# Side-chain replacements in a minibinder against a DUF3224 protein

The target was a DUF3224 domain-containing protein from Streptomycetaceae, possibly represented here by a single domain. Its binding site comprised several strands and their neighboring loops, which faced the two helices of a 70-residue minibinder. All structures and effects described here were computed, and none was confirmed by experiment.

Target sequence: MNRHVTGTFTFASWEENTSAEAEGGAKLGRASVANTFTGAVEAAGAVEYALVYTSPTEGVFCGYEHLTGSVEGRAGAFVIEHRGRFSGDTVHCALTVVPGSGSGELAGITGGGSFIARQGEPTTTYALDYHLG

Starting binder sequence: NNNKSREQVMANVRELLEFIMKIQAQIEEIEEKLADPGISPEERKSLEQALTQSQIWLARLYQQLGEELQ

Predicted starting complex, target first:
């Protein structure tokens, strides 16, 4: 069964540290972020990011988010890969469900999606295309 | 980084200050909306979430600014 769904998330905490700084160039960081998802996905998310700053407000990132809760009423957990970039106040992120990460009623979940986040907006809208069964 | 050029430091500082000013303006706008006694509980929660996120962003930018000035 293939589904296209939407919802929102917001972060409740964001802890970030610089891991390394290249001479004359990019800065490597890491962040731990707690998210709350609502809508088609109702879940608590915990994401660990690796970040590369090419300037103070420009860069790229990747990470993995463990989600615990439900997708359209199916209870379980799964992991989503984040891969994206930030520029000024805007973030673009592609999402990929990690195959094999699903549990409970979400066992076997696959899919992908995206979000665009802007600083100053109360929540971030996500889109997810997923398959079960 | 002891080898950063003065030019790179000044460019980074300028970029950070411009973004900090933008975030500060957004915070002022959110605070003005929160001062309206007529907003609904749902709207108040949404604005408080936006305020918290903006304050976290601002703190991150000040941390980066401090690192540039070391």

In the starting model, binder helix 1 lay along the target loops containing Pro56, Thr57, Gly88 and Asp89. Helix 2 crossed target strand residues including Phe11, Trp14, Glu16 and Tyr53, and also met the loop running from Gln119 to Pro122. Each variant carried replacements in the binder and was compared with the template, meaning the best design up to that point.

## 1. E15W

E15W was predicted to weaken binding. Glu15, in binder helix 1, had formed hydrogen bonds with target Ser55 and Thr57, despite lying near the like charge of target Glu58. With tryptophan, the binder could not be placed reliably. The bulky indole removed the charge conflict but cannot accept hydrogen bonds as a carboxylate does, which probably mattered more. The template was kept.

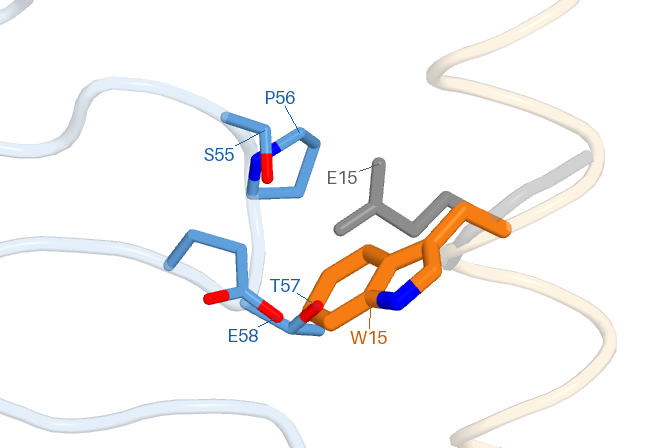
E15W near target Ser55, Pro56, Thr57 and Glu58, overlaid on the template pose, with the old side chain gray, the new one orange and target residues blue. Only one of the repeated predictions is pictured each time, with dashes for its possible hydrogen bonds; the text counts only contacts that most of the models share.

## 2. A50P

The calculation disfavored A50P. Ala50, in binder helix 2, had rested against target Pro122, and the variant had no dependable binding mode. Proline lacks the amide hydrogen needed within a helix and may have distorted this one where it met the target loop. The replacement was discarded.

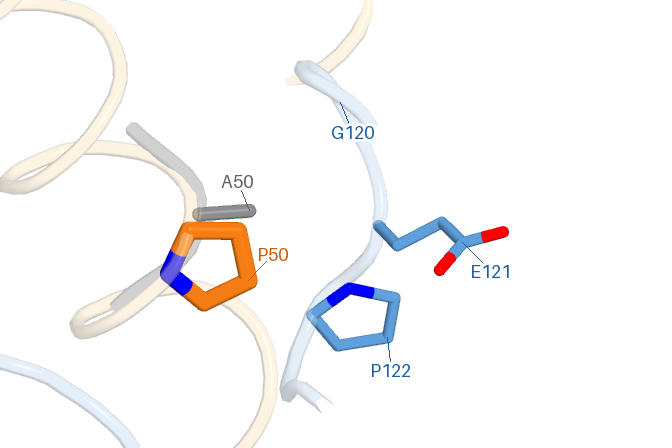
A50P beside target Gly120, Glu121 and Pro122.

## 3. N12G

N12G was predicted to destabilize the complex and was not retained. Asn12, in binder helix 1, had lain against target Pro56, whereas the position of the glycine variant was uncertain. Glycine offers no side chain to cover the proline ring and tends to loosen helices, so either effect could have contributed.

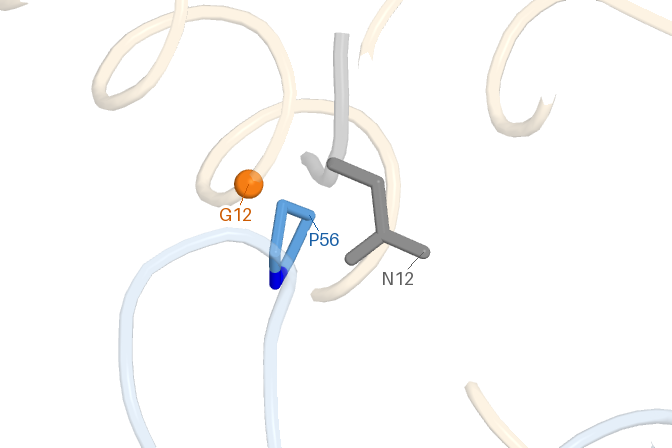
N12G next to target Pro56.

## 4. S46P

S46P was predicted to be tolerated, with essentially no change. Serine and proline alike only grazed target Pro122. This position lay a turn closer to the start of binder helix 2 than position 50, at the margin of the interface, where a distortion may have cost little. The template remained unchanged.

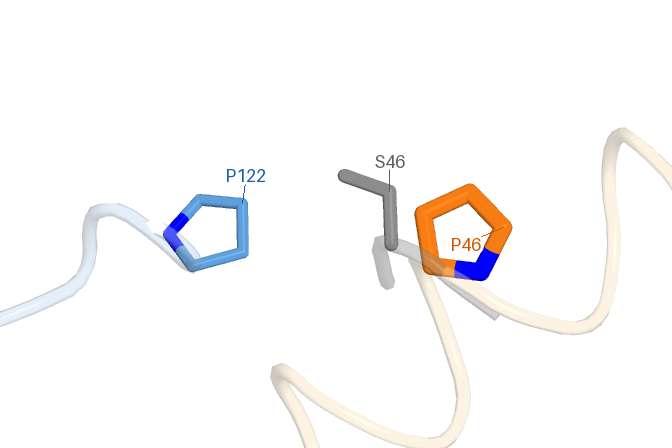
S46P and target Pro122.

## 5. A50S

A50S was predicted to strengthen binding. Serine preserved the contact that alanine had made with target Pro122 and added a hydrogen bond to the backbone of target Gly120. Elsewhere, binder Gln26 gained a hydrogen bond to target Gln119, and binder Gln63 to the backbone of target Glu16. A small hydroxyl group apparently suited the exposed backbone of the loop. This variant became the template.

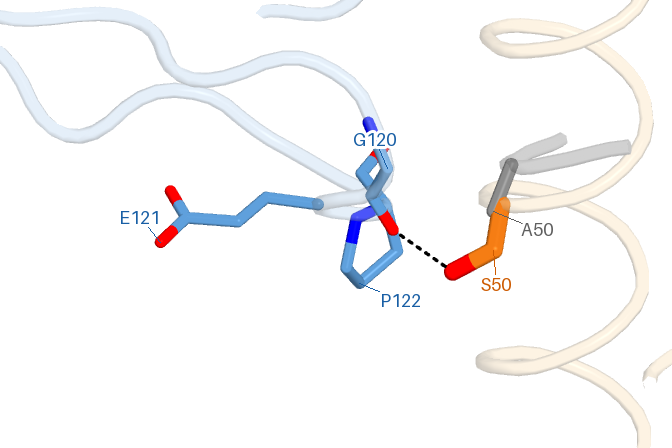
A50S beside target Gly120, Glu121 and Pro122.

## 6. Q53N

Q53N was predicted to impair binding severely. Gln53, in binder helix 2, had leaned on target Phe11 and formed a hydrogen bond with its backbone. No reliable complex emerged with asparagine. Being one methylene shorter, it may have fallen short of that strand without finding compensation in this template. Gln53 was kept.

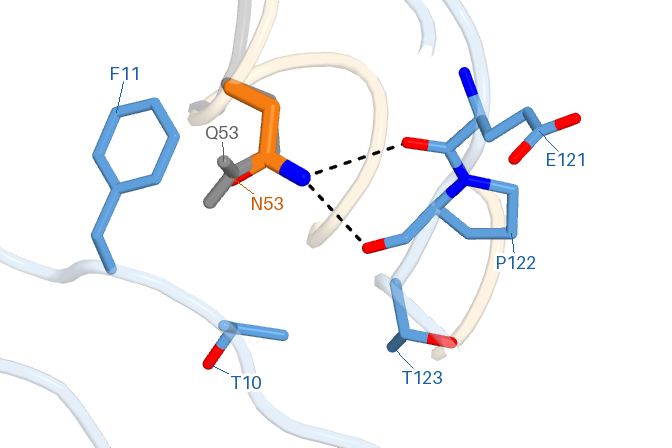
Q53N among target Thr10, Phe11, Glu121, Pro122 and Thr123.

## 7. N3G

N3G was predicted to be advantageous and was carried forward. Position 3, in the binder's N-terminal loop, made only glancing contact with target Glu23 and Gly24 both before and after the replacement. The contacts therefore did not explain the gain.

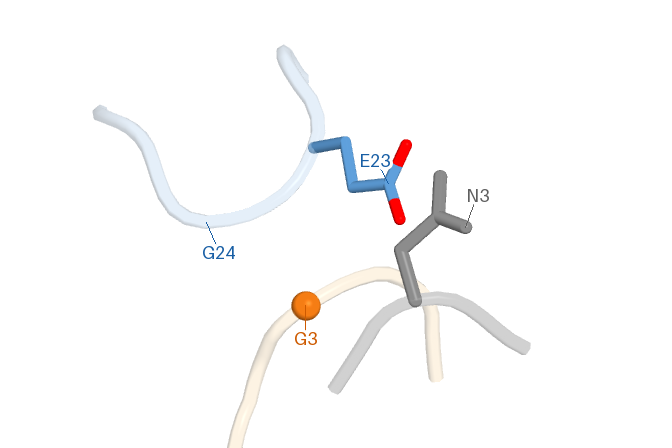
N3G near target Glu23 and Gly24.

## 8. K22N and I23Y

Together, K22N and I23Y were predicted to be highly damaging. In binder helix 1, Lys22 had formed a salt bridge with target Asp89, and Ile23 had nestled against target Gln119. The variant could not be positioned with confidence. Loss of the positive charge or crowding by the tyrosine ring could have been responsible, but their effects were not separable. Neither replacement was kept.

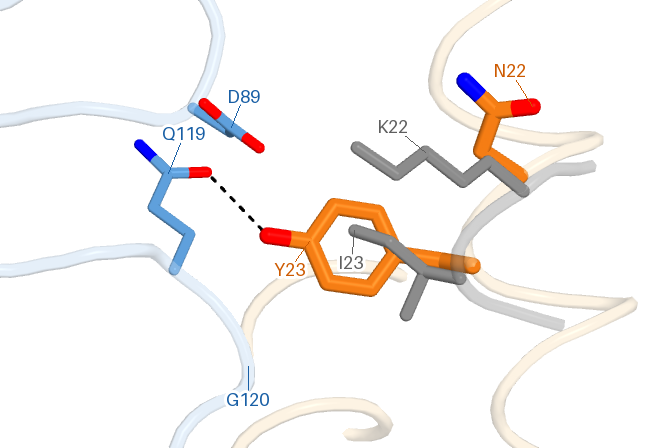
K22N and I23Y with target Asp89, Gln119 and Gly120.

## 9. S54N

S54N was predicted to weaken binding. In the template, Ser54 of binder helix 2 had lightly brushed target Gln119 and Gly120, while asparagine brushed only Gly120. Binder Lys4 and Glu15 gained contacts, but hydrogen bonds were lost between binder Gln26 and target Gln119 and between binder Gln64 and target Lys27. The larger side chain may have altered how the helices sat on the target. Serine was retained.

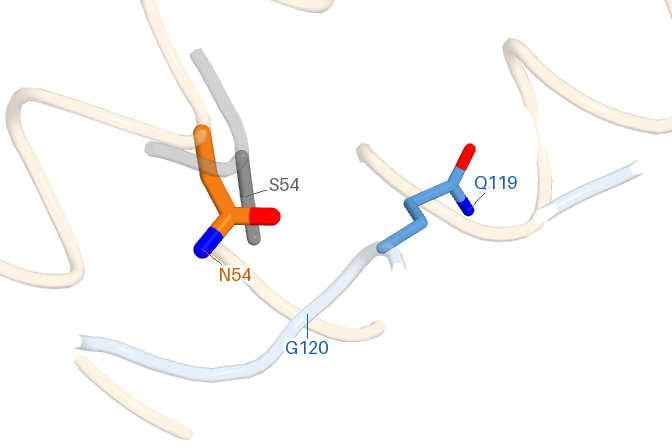
S54N beside target Gln119 and Gly120.

## 10. I23L

I23L was disfavored by the calculation, leaving the template in place. Leucine touched target Gln119 as isoleucine had, but binder Gln26 lost its hydrogen bond to that residue, and binder Trp57 lost contact with target Asp89. Because the two isomers are similarly hydrophobic, the branching of the side chain probably mattered for seating its neighbors.

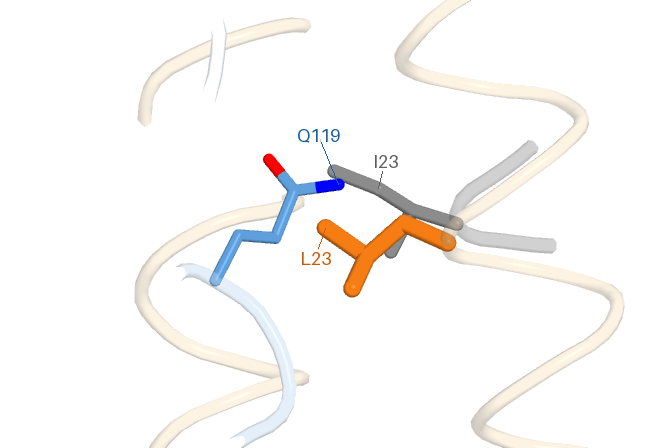
I23L against target Gln119.

## 11. E68V

E68V was predicted to destabilize the complex. Glu68, near the end of binder helix 2, had made only marginal contact with target Pro56. The variant adopted a different pose, in which valine skimmed target Arg85. Such faint contacts did not account for the rearrangement, and the replacement was dropped.

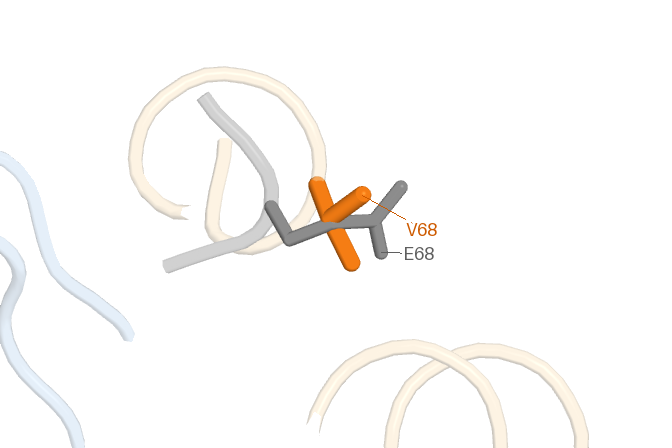
E68V with the old binder overlaid on the new pose and no target residue close enough to be drawn.

## 12. F19T and R60Y

The combination of F19T and R60Y was predicted to weaken binding greatly. Phe19, in binder helix 1, had covered target Thr57, Gly88, Asp89 and Gln119. Arg60, in helix 2, had lain along target Trp14, formed a salt bridge with target Glu16 and hydrogen-bonded to target Tyr53. The variant yielded no trustworthy pose and was discarded. Threonine lacks the breadth of a phenyl ring and tyrosine lacks arginine's charge, so either replacement could have contributed.

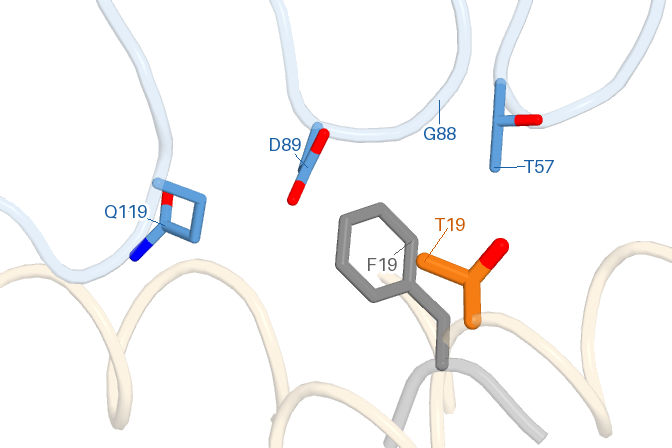
F19T among target Thr57, Gly88, Asp89 and Gln119.

## 13. Q49L

Q49L left predicted binding about the same. Gln49, in binder helix 2, had contacted target Pro122, and leucine reached target Thr10 as well. Binder Glu15 and Gln53 gained contacts, while binder Ser50, Trp57 and Gln64 lost some. The gains and losses appeared to cancel, and the template was not changed.

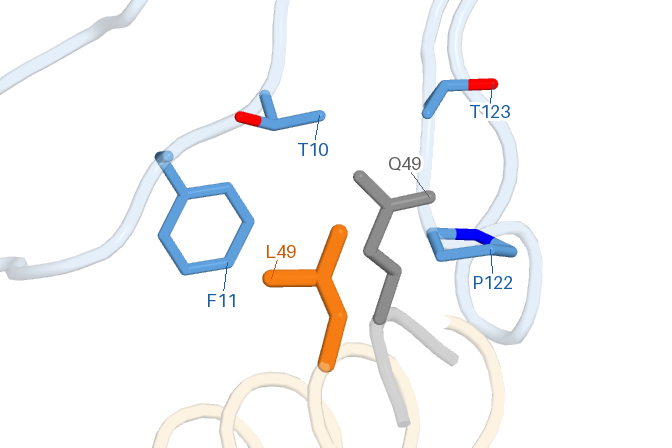
Q49L near target Thr10, Phe11, Pro122 and Thr123.

## 14. Q49L and Q53N

Introduced together, Q49L and Q53N were predicted to improve binding, and both entered the template. Leu49 again bridged target Thr10 and Pro122. Whereas Gln53 had hydrogen-bonded to target Thr10 and the Phe11 backbone, Asn53 lay against target Gly120 and bonded to the backbone of Gly120 and Glu121. Binder Trp57 gained contact with target Val91, although binder Phe19 parted from target Gln119 and binder Ser50 from target Pro122.

Q49L alone had been neutral, and Q53N alone had been strongly disfavored in an earlier template that also lacked Gly3. The benefit thus seemed to depend on context. Leucine may have held the helix near the strand, freeing the shorter amide to engage the loop.

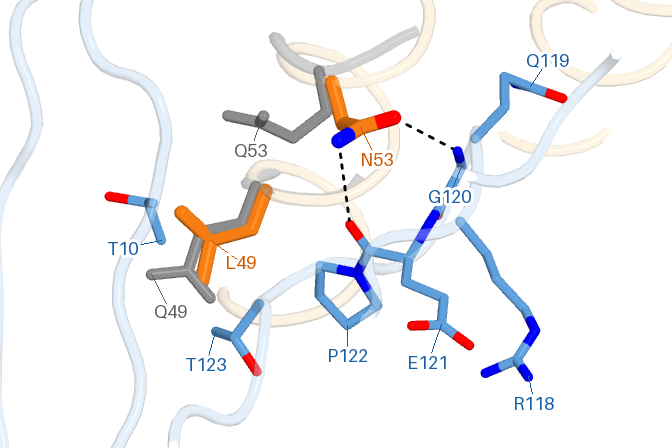
Q49L and Q53N with target Thr10 and the segment from Arg118 to Thr123.

## 15. W57H and L61I

W57H with L61I was predicted to destabilize the complex markedly. In binder helix 2, Trp57 had spanned target Asp89, Val91 and Gln119, while Leu61 had scarcely reached target Thr57. No credible pose was obtained, and the template stood. Histidine offers less surface than tryptophan, a plausible cause, but a contribution from the β-branched isoleucine could not be excluded.

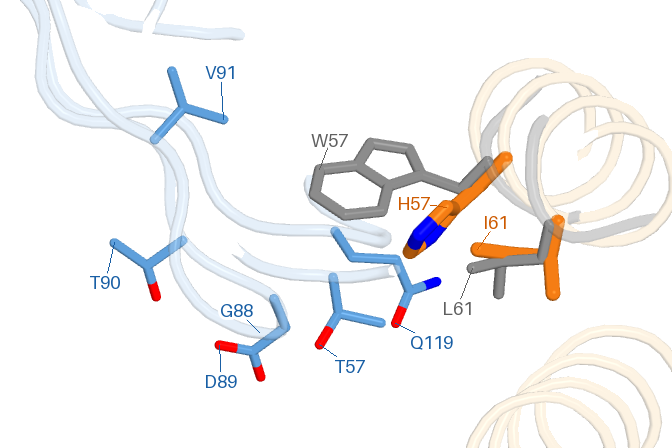
W57H and L61I overlaid on the template pose, with target Thr57, Gly88, Asp89, Thr90, Val91 and Gln119.

## 16. L49E

The calculation strongly disfavored L49E. Glutamate kept leucine's contact with target Pro122 but lost that with target Thr10, and a new hydrogen bond from binder Glu15 to target Ser55 did not compensate. The result was consistent with Asn53 needing support from Leu49, and a charge may also have suited this partly nonpolar patch poorly. Leucine was retained.

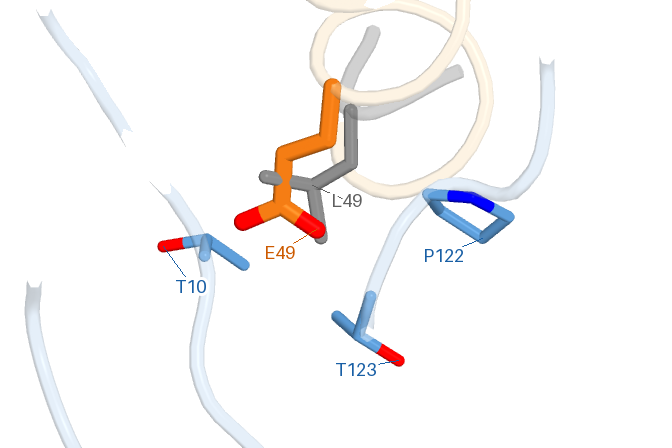
L49E near target Thr10, Pro122 and Thr123.

## 17. E67Q

E67Q was predicted to stabilize the complex. Glu67, late in binder helix 2, had formed a hydrogen bond with target Thr18 and a salt bridge with target Lys27. Glutamine lay against Thr18, bonded to its backbone and still engaged Lys27 through a hydrogen bond. Binder Gln64 also gained contact with target Pro56. An amide, able both to donate and to accept hydrogen bonds, apparently fitted here better than a carboxylate. The variant became the template.

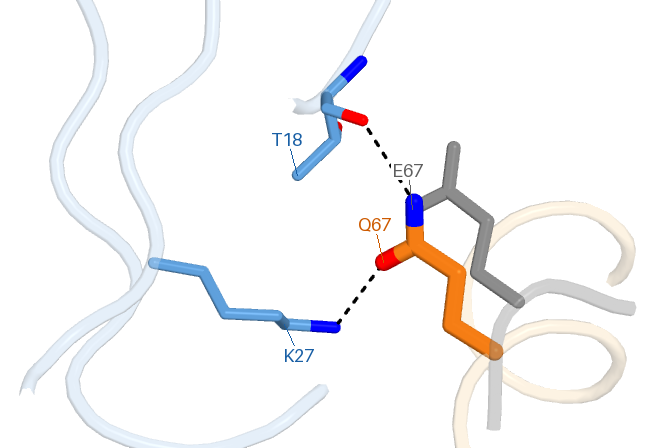
E67Q beside target Thr18 and Lys27.

## 18. E15I and Q64N

E15I and Q64N were jointly predicted to impair binding substantially. Binder Glu15 had hydrogen-bonded to target Thr57. Binder Gln64, in helix 2, had bonded to target Lys27 while resting on target Tyr53 and Pro56. The variant's placement was unreliable, and it was set aside. Isoleucine cannot form side-chain hydrogen bonds and asparagine has a shorter reach than glutamine, but the loss could not be assigned to either alone.

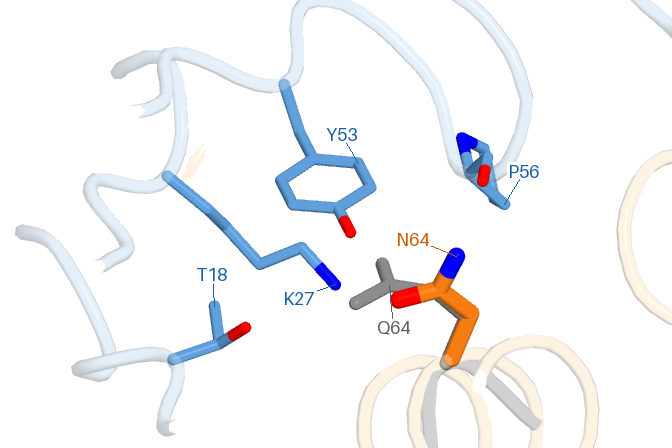
Q64N overlaid on the template pose, with target Thr18, Lys27, Tyr53 and Pro56.

## 19. T52K

T52K was predicted to be very damaging. Thr52, in binder helix 2, had only just reached target Phe11, whereas lysine contacted target Ala12 and hydrogen-bonded to its backbone. The pose shifted, however, and binder Gln64 and Glu68 lost contact with target Pro56. The long side chain may have gained its local bond at the expense of the fit farther along the helix. It was not adopted.

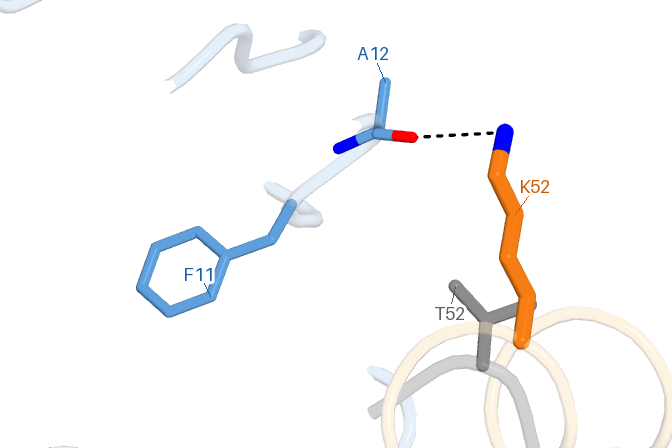
T52K near target Phe11 and Ala12.

## Final design and preferences of the target

The best design was variant 17, which carried N3G, Q49L, A50S, Q53N and E67Q. It was predicted to bind far better than the starting design, with a confidently modelled interface.

Final binder sequence: NNGKSREQVMANVRELLEFIMKIQAQIEEIEEKLADPGISPEERKSLELSLTNSQIWLARLYQQLGQELQ

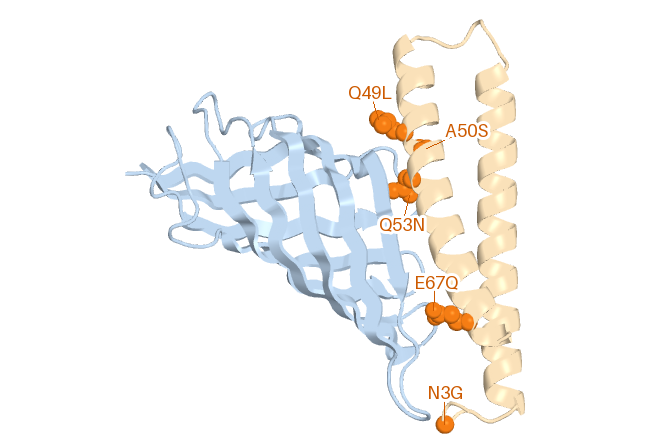
The final complex, with the target pale blue, the binder pale orange and side chains that differ from the start shown as orange spheres.

On binder helix 1, the predictions favored Asn12 over glycine against target Pro56, a hydrogen-bond acceptor at position 15 for target Thr57, and isoleucine over leucine at position 23 beside target Gln119. On helix 2, they favored small polar side chains, Ser50 and Asn53, facing the backbone of target Gly120, with Asn53 accompanied by hydrophobic Leu49 across target Thr10 and Pro122. Small Ser54 was preferred next to target Gln119, and neutral Gln67 at target Thr18 and Lys27.

The modelled interface also rested on the binder's aromatic Phe19 and Trp57 around target Asp89, its positive Arg60 at target Trp14, Glu16 and Tyr53, and its long amide Gln64 at target Lys27. These were replaced only in pairs with other residues, so their individual importance remained an inference. The predictions argued against proline at binder position 50, a negative charge at 49, lysine at 52 and valine at 68, and against trading the overall fit for a new local hydrogen bond.